A tryptophan on a β-strand, flanked along the chain by a tyrosine and an arginine, marked the binding site on the target, a winged helix-turn-helix transcriptional regulator from Corynebacterium. Its partner was a 64-residue minibinder. All structures here were computer models, and all effects on binding were calculated from them rather than measured.

Target sequence: MPHSTPTTAELAARLTALEERVSELEHGATTEKTIDAAAAGTVHFSGEVALPMGEVKYQWVRPVDLLIETAWEDSFSRISALAHPLRAQILRHLLRQAASVAELVSAEVVSSAGTAYHHISALETAGWVVKQRGVYSIPPARIVPLLCLIACGENH

Starting binder sequence: DDYIKLELEVDADQDADSILELMKNLRKEFKDFNLKFKLEESEDGKKITLYMVGVRKTEEELEQ

Predicted complex (target, then binder):
């Protein structure tokens, strides 16, 4: 094998290191105790998404009576952050690839860095994007919910 | 039922700190849930899949 590929030992060491770090995190997680069947029924939303940057499978099940009782103002505040054409263009780009502000301007998704920061700040505050080392991406747990919202807004 | 399931596939050469940061962010986002994580490596060793399952904490657990 003339190419540089990880050896079996290197892969085993990397997996062991990850498992040790995950085990440490799981120490704080408790097991079990499901709440049994919701009397008013449930709402399900799910998706299997294969994007250029990776695959995500997602499922969330919510009791109807808890959804009725939740603070809808908070939910609508986060949803309303999506209601802007430039933010839609930014999110569409980020579904294909994570990007810095400079990359969004260079790709002509936004006209200027100032405009980009304005809209990205609103999306970040609402939890639709995160920043890591100057690069913005959609949190994996937000990808399917975002696409569900787009689908729910479609005309018949 | 009040649960979430998430499955994320990432490159196996990704920095372990990046995976741990992802788990930290998920625990923060789903703080009202009891979460379980599992990592699984692909047969060719090039991909790692992060599985997450969460069930909402009971009122008793939230009060502790």
């Amino acid at each position: 094998m003339p190419h540089s590929t990880p050896t079996t030992a290197e892969l085993a060491a990397r997996l062991t290191a990850l498992e040790e770090r995950v085990s440490e995190l799981e120490h704080g997680a408790t097991t079990e105790k499901t709440i049994d069947a919701a009397a008013a029924g449930t709402v399900h939303f799910s998706g299997e998404v294969a994007l250029p940057m990776g695959e995500v499978k997602y499922q969330w099940v919510r009791p109807v009576d808890l959804l009725i009782e939740t603070a809808w103002e908070d939910s609508f505040s986060r949803i309303s952050a999506l209601a802007h054409p430039l933010r839609a263009q930014i999110l569409r780009h980020l579904l294909r690839q994570a990007a810095s502000v400079a990359e969004l301007v260079s790709a002509e998704v936004v006209s200027s860095a100032g405009t980009a920061y304005h809209h990205i700040s609103a999306l970040e505050t609402a939890g639709w994007v995160v920043k890591q080392r100057g690069v913005y991406s959609i949190p994996p747990a937000r990808i399917v919910p975002l696409l569900c919202l787009i689908a729910c807004g479609e005309n018949h | 039922d009040d649960y979430i399931k998430l499955e994320l596939e990432v490159d196996a050469d990704q920095d372990a700190d990046s995976i741990l940061e992802l788990m930290k962010n998920l625990r923060k986002e789903f703080k009202d849930f009891n979460l379980k994580f599992k990592l699984e490596e692909s047969e060719d060793g090039k991909k790692i899949t992060l599985y997450m399952v969460g069930v909402r904490k009971t009122e008793e657990e939230l009060e502790q």

In the starting model, the binder's first strand paired with that target strand: binder Y3, K5, E7 and E9 made backbone hydrogen bonds to target V61, Q59, K57 and E55, respectively. Binder I4, F30 and F33 gathered around the target's tryptophan, W60. From the binder's helix, L22 rested on target P140 and E29 formed a salt bridge with target R142.

The first variant, E9K+N25W, outperformed the starting design in silico. Binder K9 kept the backbone bond to target E55 and lay against that residue, removing a close pairing of negative charges. Where the asparagine had made no lasting contact, W25 covered target V130, P139 and R142. The binder shifted, and its D17 gained a salt bridge with target R133. Either mutation could have supplied the benefit, and both were carried forward.

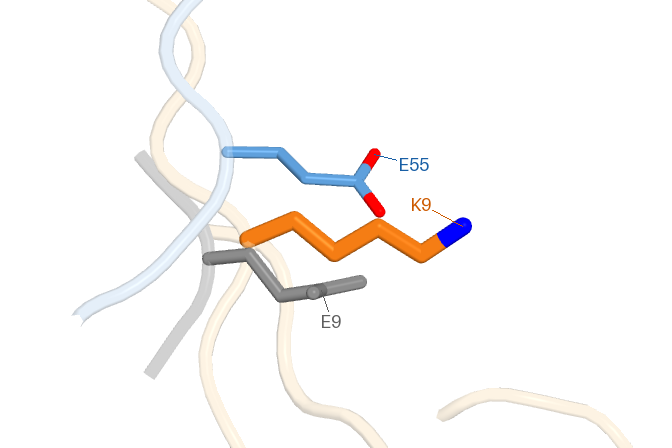
Binder E9K beside target E55, with the old side chain in gray, the new one in orange and the target in blue. Throughout, dashed lines are the polar contacts of just the one model drawn; the description keeps to bonds found in a majority of the models.

Y3M+R27Y+E29D left predicted affinity about level with the best design so far. Binder M3 retained the backbone bond to target V61 but lacked the tyrosine's packing on Q59 and V61 and its hydrogen bond to Q59. In the shifted complex, binder Y27 reached target L25, and the shorter D29 still paired with target R142. Gains may have offset losses, and the variant was set aside.

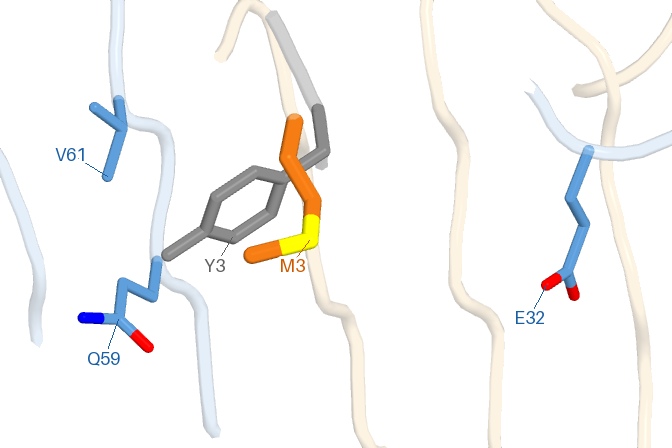
Binder Y3M with target E32, Q59 and V61.

With D1S+K36N, the modelled interface was about as good as before. The binder moved, but its first residue only grazed the target as either aspartate or serine, and position 36 had no consistent partner in either form. Neither mutation was kept.

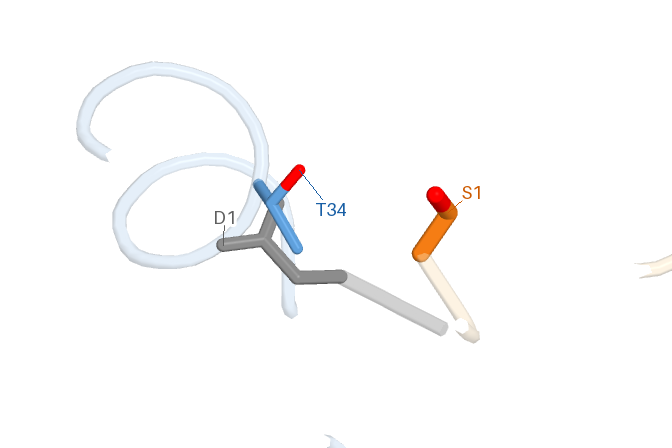
D1S near target T34, with the old binder superimposed on the new placement.

D2P+L35M was predicted to diminish binding. Binder P2 lay against target R62, P63 and L66, but could not reproduce the aspartate's salt bridge to R62. Binder position 35 stayed out of the interface. The lost charge pair was a plausible cause, although an effect of methionine within the binder could not be excluded. The pair was dropped.

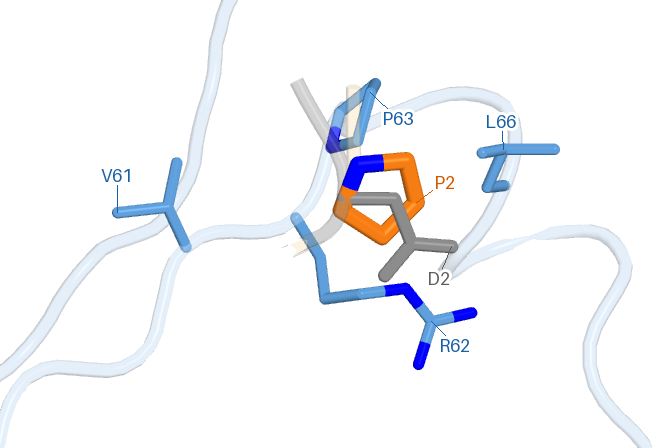
D2P with target V61, R62, P63 and L66, the old binder overlaid on the new placement.

Predicted affinity was higher for D1S+S18Y, which became the best design so far. Binder S18 had hydrogen-bonded to target Q132, whereas Y18 merely brushed M53, Q132 and P140 in a shifted complex. Binder S1 remained peripheral. The earlier neutral variant containing D1S pointed toward the tyrosine without isolating it, and such faint contacts did not explain the gain.

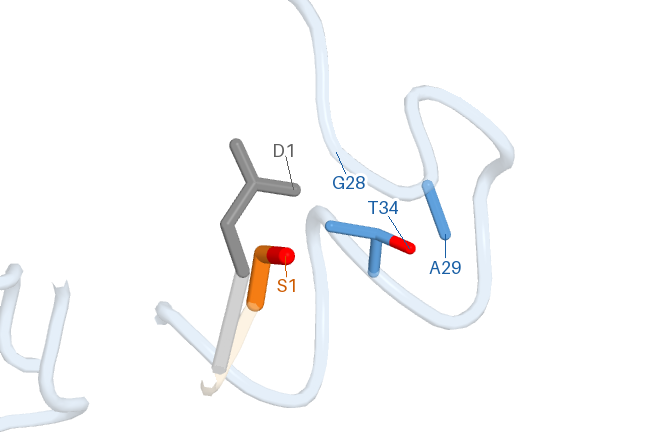
D1S near target G28, A29 and T34, with the old binder superimposed on the new placement.

K9V+Y18T underperformed by a wide margin in silico and was discarded. Binder V9 preserved both the backbone bond and the packing with target E55, but offered no positive charge to complement it. Binder T18 only skimmed target Q132 and R133. As the binder moved, its F33 left target W60, while its L39 and I48 met target L11 and T8. The missing charge or the rearrangement could have been responsible.

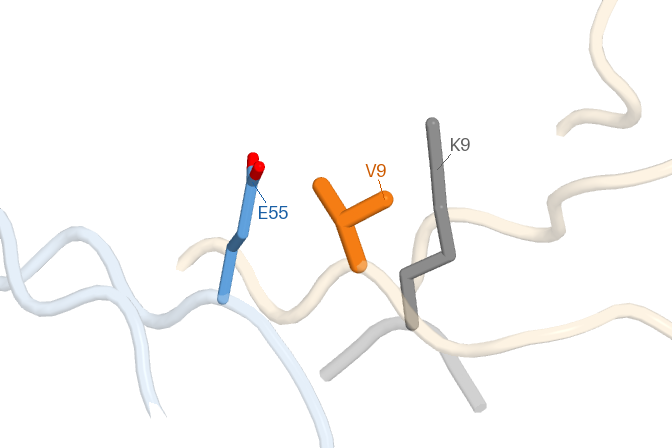
Binder K9V beside target E55.

The single mutation F33Y was predicted to boost binding. The binder's phenylalanine had rested against target W60, while the tyrosine hydrogen-bonded to both W60 and R62. Tyrosine differs only by a hydroxyl group, so the result suggested that a ring with a polar tip suited this spot, where the target's indole and guanidinium groups can each donate hydrogen bonds. Y33 was carried forward.

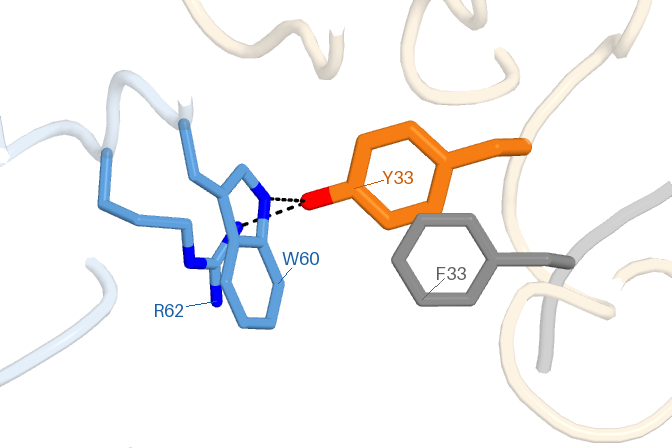
Binder F33Y with target W60 and R62.

L39P lowered predicted affinity and was not retained. The leucine, in the binder's second strand, had touched target L15, and the proline made no dependable contact. Proline also lacks an amide hydrogen and restricts the backbone, so disruption of the binder's own sheet may have added to the cost.

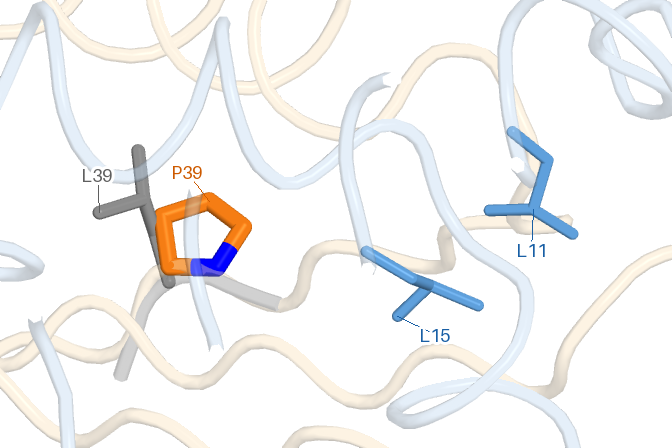
Binder L39P with target L11 and L15.

With Y18V+F30R, the modelled interface deteriorated. Binder V18 lost even the light contacts of the tyrosine. Binder R30 still lay on target W60, as the phenylalanine had, but brought a positive charge close to target R142. Repulsion was a reasonable explanation, though it could not be separated from the change at position 18. Both aromatic residues stayed in the design.

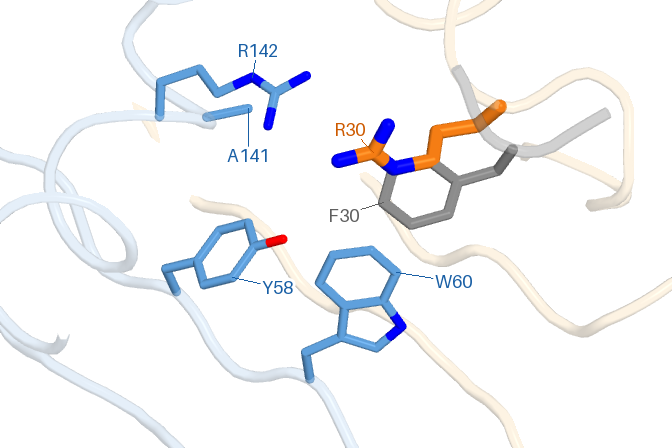
Binder F30R among target Y58, W60, A141 and R142.

I4F+K36H+F37L gave much lower predicted affinity and was rejected. Binder F4 contacted target Y58 and W60, just as isoleucine had, although its bulk may have contributed to the binder's shift. In the second strand, H36 gave up most of the lysine's contact with target R21, V22 and L25, and L37 lost the phenylalanine's contact with target L18. New packing of binder L6 against target Y58 and P140 evidently did not compensate.

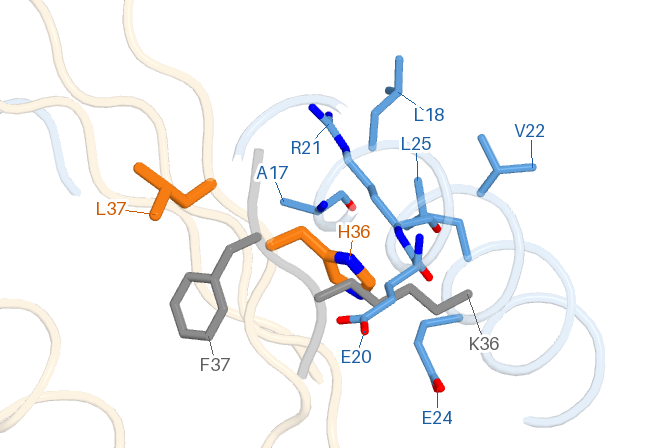
Binder K36H+F37L with target A17, L18, E20, R21, V22, E24 and L25.

D17S+F30W underperformed the best design so far in silico. Binder S17 hydrogen-bonded to target Q132 and R133, but gave up the salt bridge to R133. The larger ring at binder position 30 sat against target A141 and R142 instead of W60, and binder Y33 lost its hydrogen bond to W60 as well. Either the missing charge pair or the poorer coverage of the tryptophan might have mattered. Neither mutation was adopted.

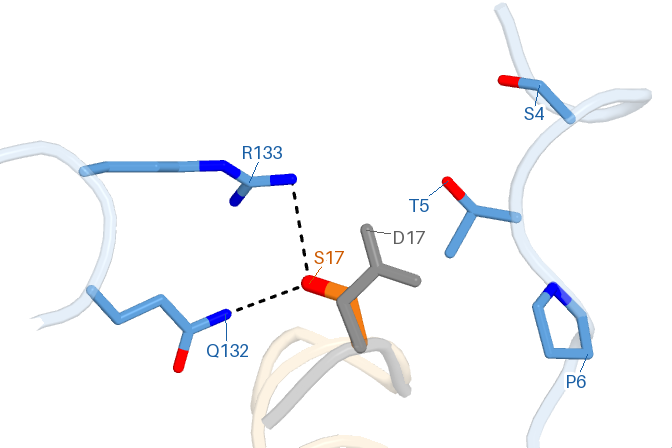
Binder D17S with target S4, T5, P6, Q132 and R133.

E7K+L20I was predicted to diminish binding sharply and was discarded. Binder E7 had paired through its backbone with target K57, but K7 paired with target E55, and the binder took up a different position altogether. Reversing the charge may have driven the strand away from the lysine and toward the glutamate, changing its register. Binder I20 also lost the leucine's contact with target P6.

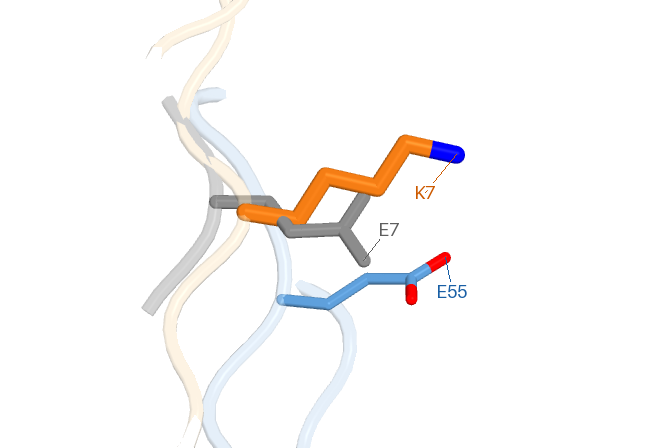
E7K beside target E55, with the old binder overlaid on the new placement.

On introducing I4V+Q14I+F37M, the modelled interface improved. The smaller binder V4 kept its contact with target Y58 but no longer reached W60. Meanwhile, binder L6 settled against target Y58 and P140, and binder F30 against target A141. Neither I14 nor M37 engaged the target consistently, so the contact of F37 with target L18 was gone. Trimming position 4 may have let its neighbours fit better, but no mutation was tested alone. All three were carried forward.

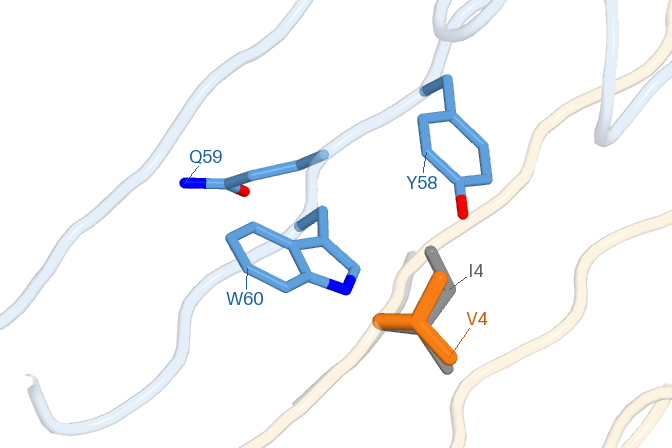
Binder I4V with target Y58, Q59 and W60.

Predicted affinity was far lower for E7P+L8I, which was dropped. Binder E7 had made a backbone bond to target K57, and binder L8 had lain against target M53 and P140. The variant could not be placed reliably on the target, so its contacts were unknown. Proline cannot donate a backbone hydrogen bond, making broken strand pairing a likely cause.

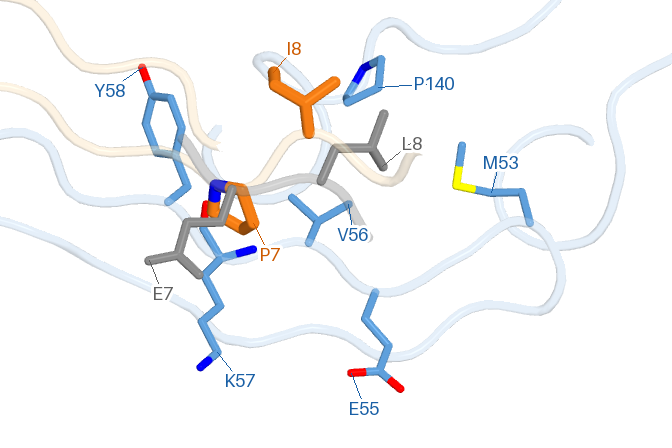
E7P+L8I with target M53, E55, V56, K57, Y58 and P140, the variant superimposed on the earlier design's placement.

V4T made little difference to predicted binding. Threonine, similar in shape to valine, stayed against target Y58 and added a hydrogen bond to target R62. The binder shifted, so that its Y3 and Y33 gained contacts with R62, while its D2 lost packing there and its F30 left target A141. These exchanges apparently balanced, and V4 remained.

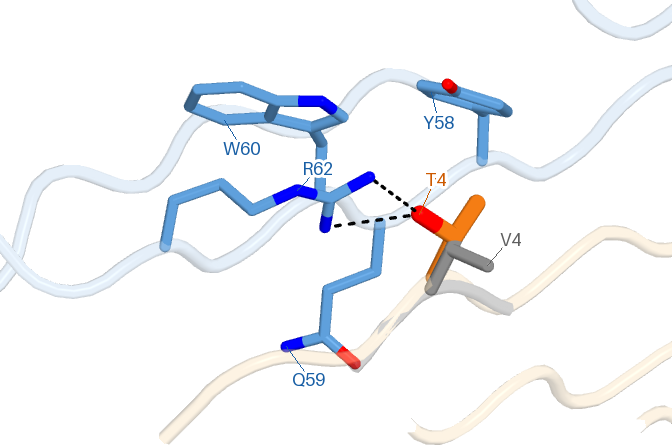
V4T with target Y58, Q59, W60 and R62, the old binder overlaid on the new placement.

K5L+K9R+D17Y roughly matched the best design so far in silico and did not replace it. Binder L5 kept the backbone bond to target Q59 and added packing against it, while binder R9 reproduced the lysine's contacts with target E55. Binder Y17 leaned on target R133 in place of a salt bridge, and binder L6 lost touch with target P140. Added packing may have made up for those losses.

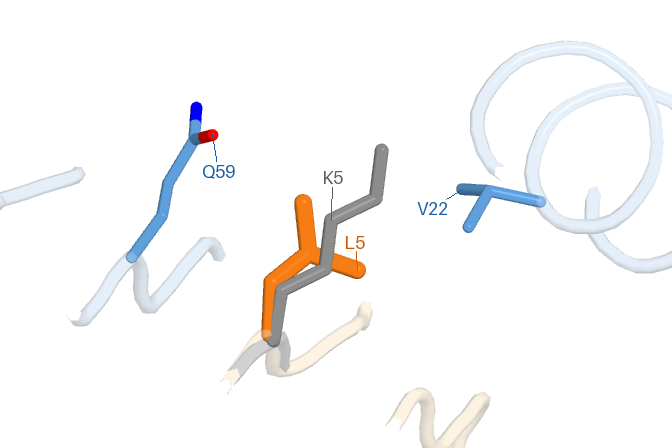
K5L with target V22 and Q59, the old binder superimposed on the new placement.

L8Q caused the modelled interface to deteriorate. The binder's leucine had spanned target M53 and P140, whereas glutamine, in a shifted complex, reached only P140. A polar amide was probably a poor match for these nonpolar side chains, and leucine was retained.

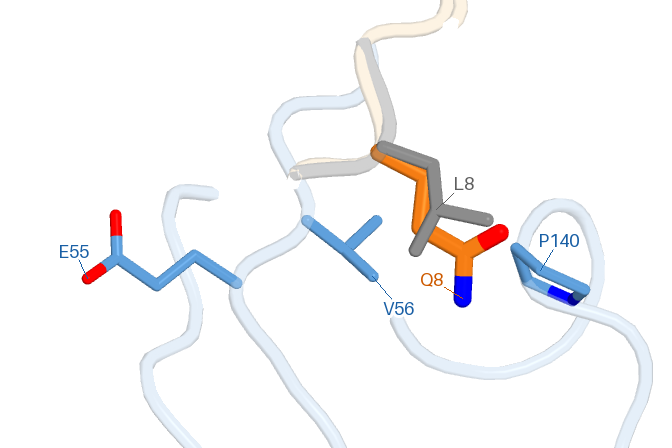
L8Q with target E55, V56 and P140, the old binder overlaid on the new placement.

S1H+Y3L underperformed in silico and was set aside. Binder H1, like the serine, made only glancing contacts. Binder L3 preserved the backbone bond to target V61 but lost the ring's packing on Q59 and V61 and the hydrogen bond to Q59. Methionine had lost the same contacts without a net penalty, though alongside different mutations, so the evidence for tyrosine was only suggestive.

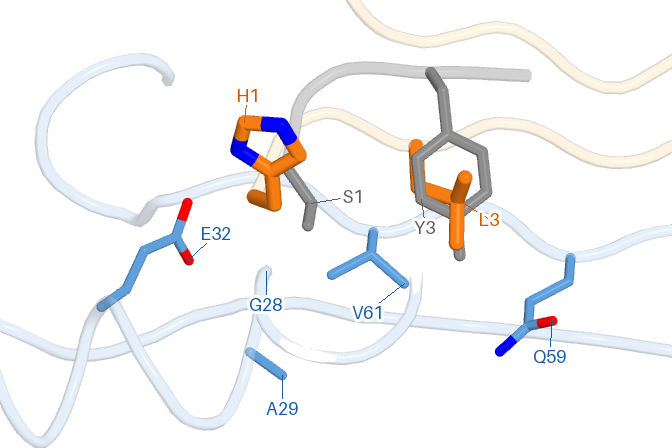
Binder S1H+Y3L with target G28, A29, E32, Q59 and V61.

For L22V+R56E, predicted affinity was lower. Binder E56 removed a positive charge from beside target R62, yet formed no salt bridge with it and only grazed target L66. Binder V22 still touched target P140, but the binder shifted, separating its L8 from target M53 and its F30 from target A141. The lost nonpolar packing may have outweighed any electrostatic relief, and the variant was not kept.

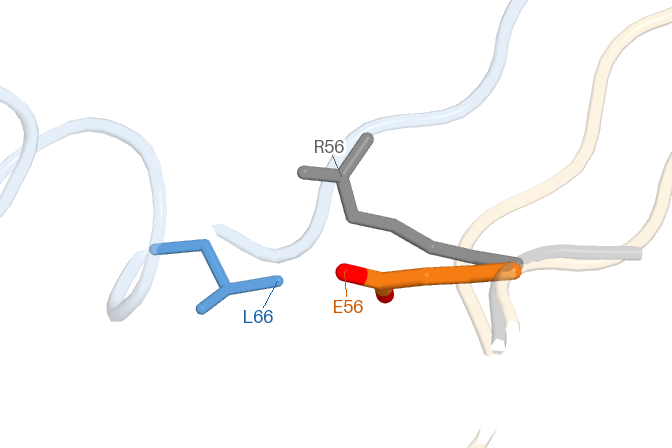
R56E near target L66, with the old binder superimposed on the new placement.

The best design overall was therefore D1S+I4V+E9K+Q14I+S18Y+N25W+F33Y+F37M. It far outperformed the starting design in silico, and its interface was predicted with confidence.

Final binder sequence: SDYVKLELKVDADIDADYILELMKWLRKEFKDYNLKMKLEESEDGKKITLYMVGVRKTEEELEQ

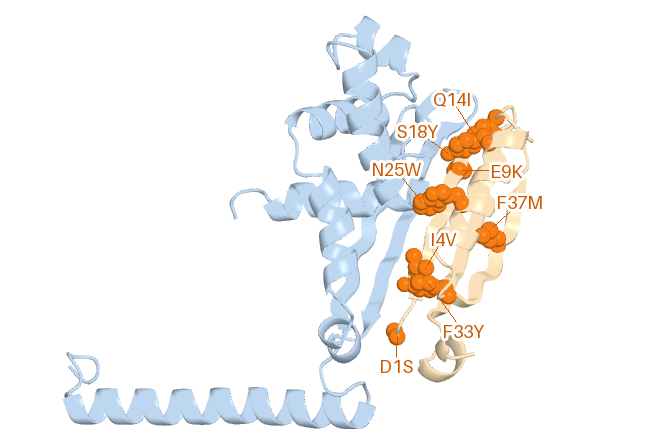
The whole final complex, with the target in pale blue, the binder in pale orange and the side chains that differ from the start as orange spheres.

Taken together, the predictions favored a binder strand paired with the target from E55 to V61 through the backbone of binder positions 3, 5, 7 and 9. Its preferred side chains complemented their neighbours: aspartate at 2 for target R62, tyrosine at 3 for target Q59 and V61, glutamate at 7 for target K57, and lysine or arginine at 9 for target E55. On the strand's other face, a compact valine or threonine at 4 and leucines at 6 and 8 suited the surface formed by target Y58, M53 and P140.

Beyond the strand, the favored designs placed binder L22, W25 and F30 against the target's patch of V130 and P139 to R142, with acidic binder residues 15 and 17 near target R133, and 29 near target R142. Tyrosine was preferred to phenylalanine at binder position 33, although its hydrogen bonds were not among the final model's steady contacts. Tyrosine at 18 accompanied a predicted gain for no clear structural reason. The predictions argued against proline in the binder's strands and glutamine at 8 and, less directly because other mutations came with them, against positive charge at 7 or 30 and a bulky ring at 4.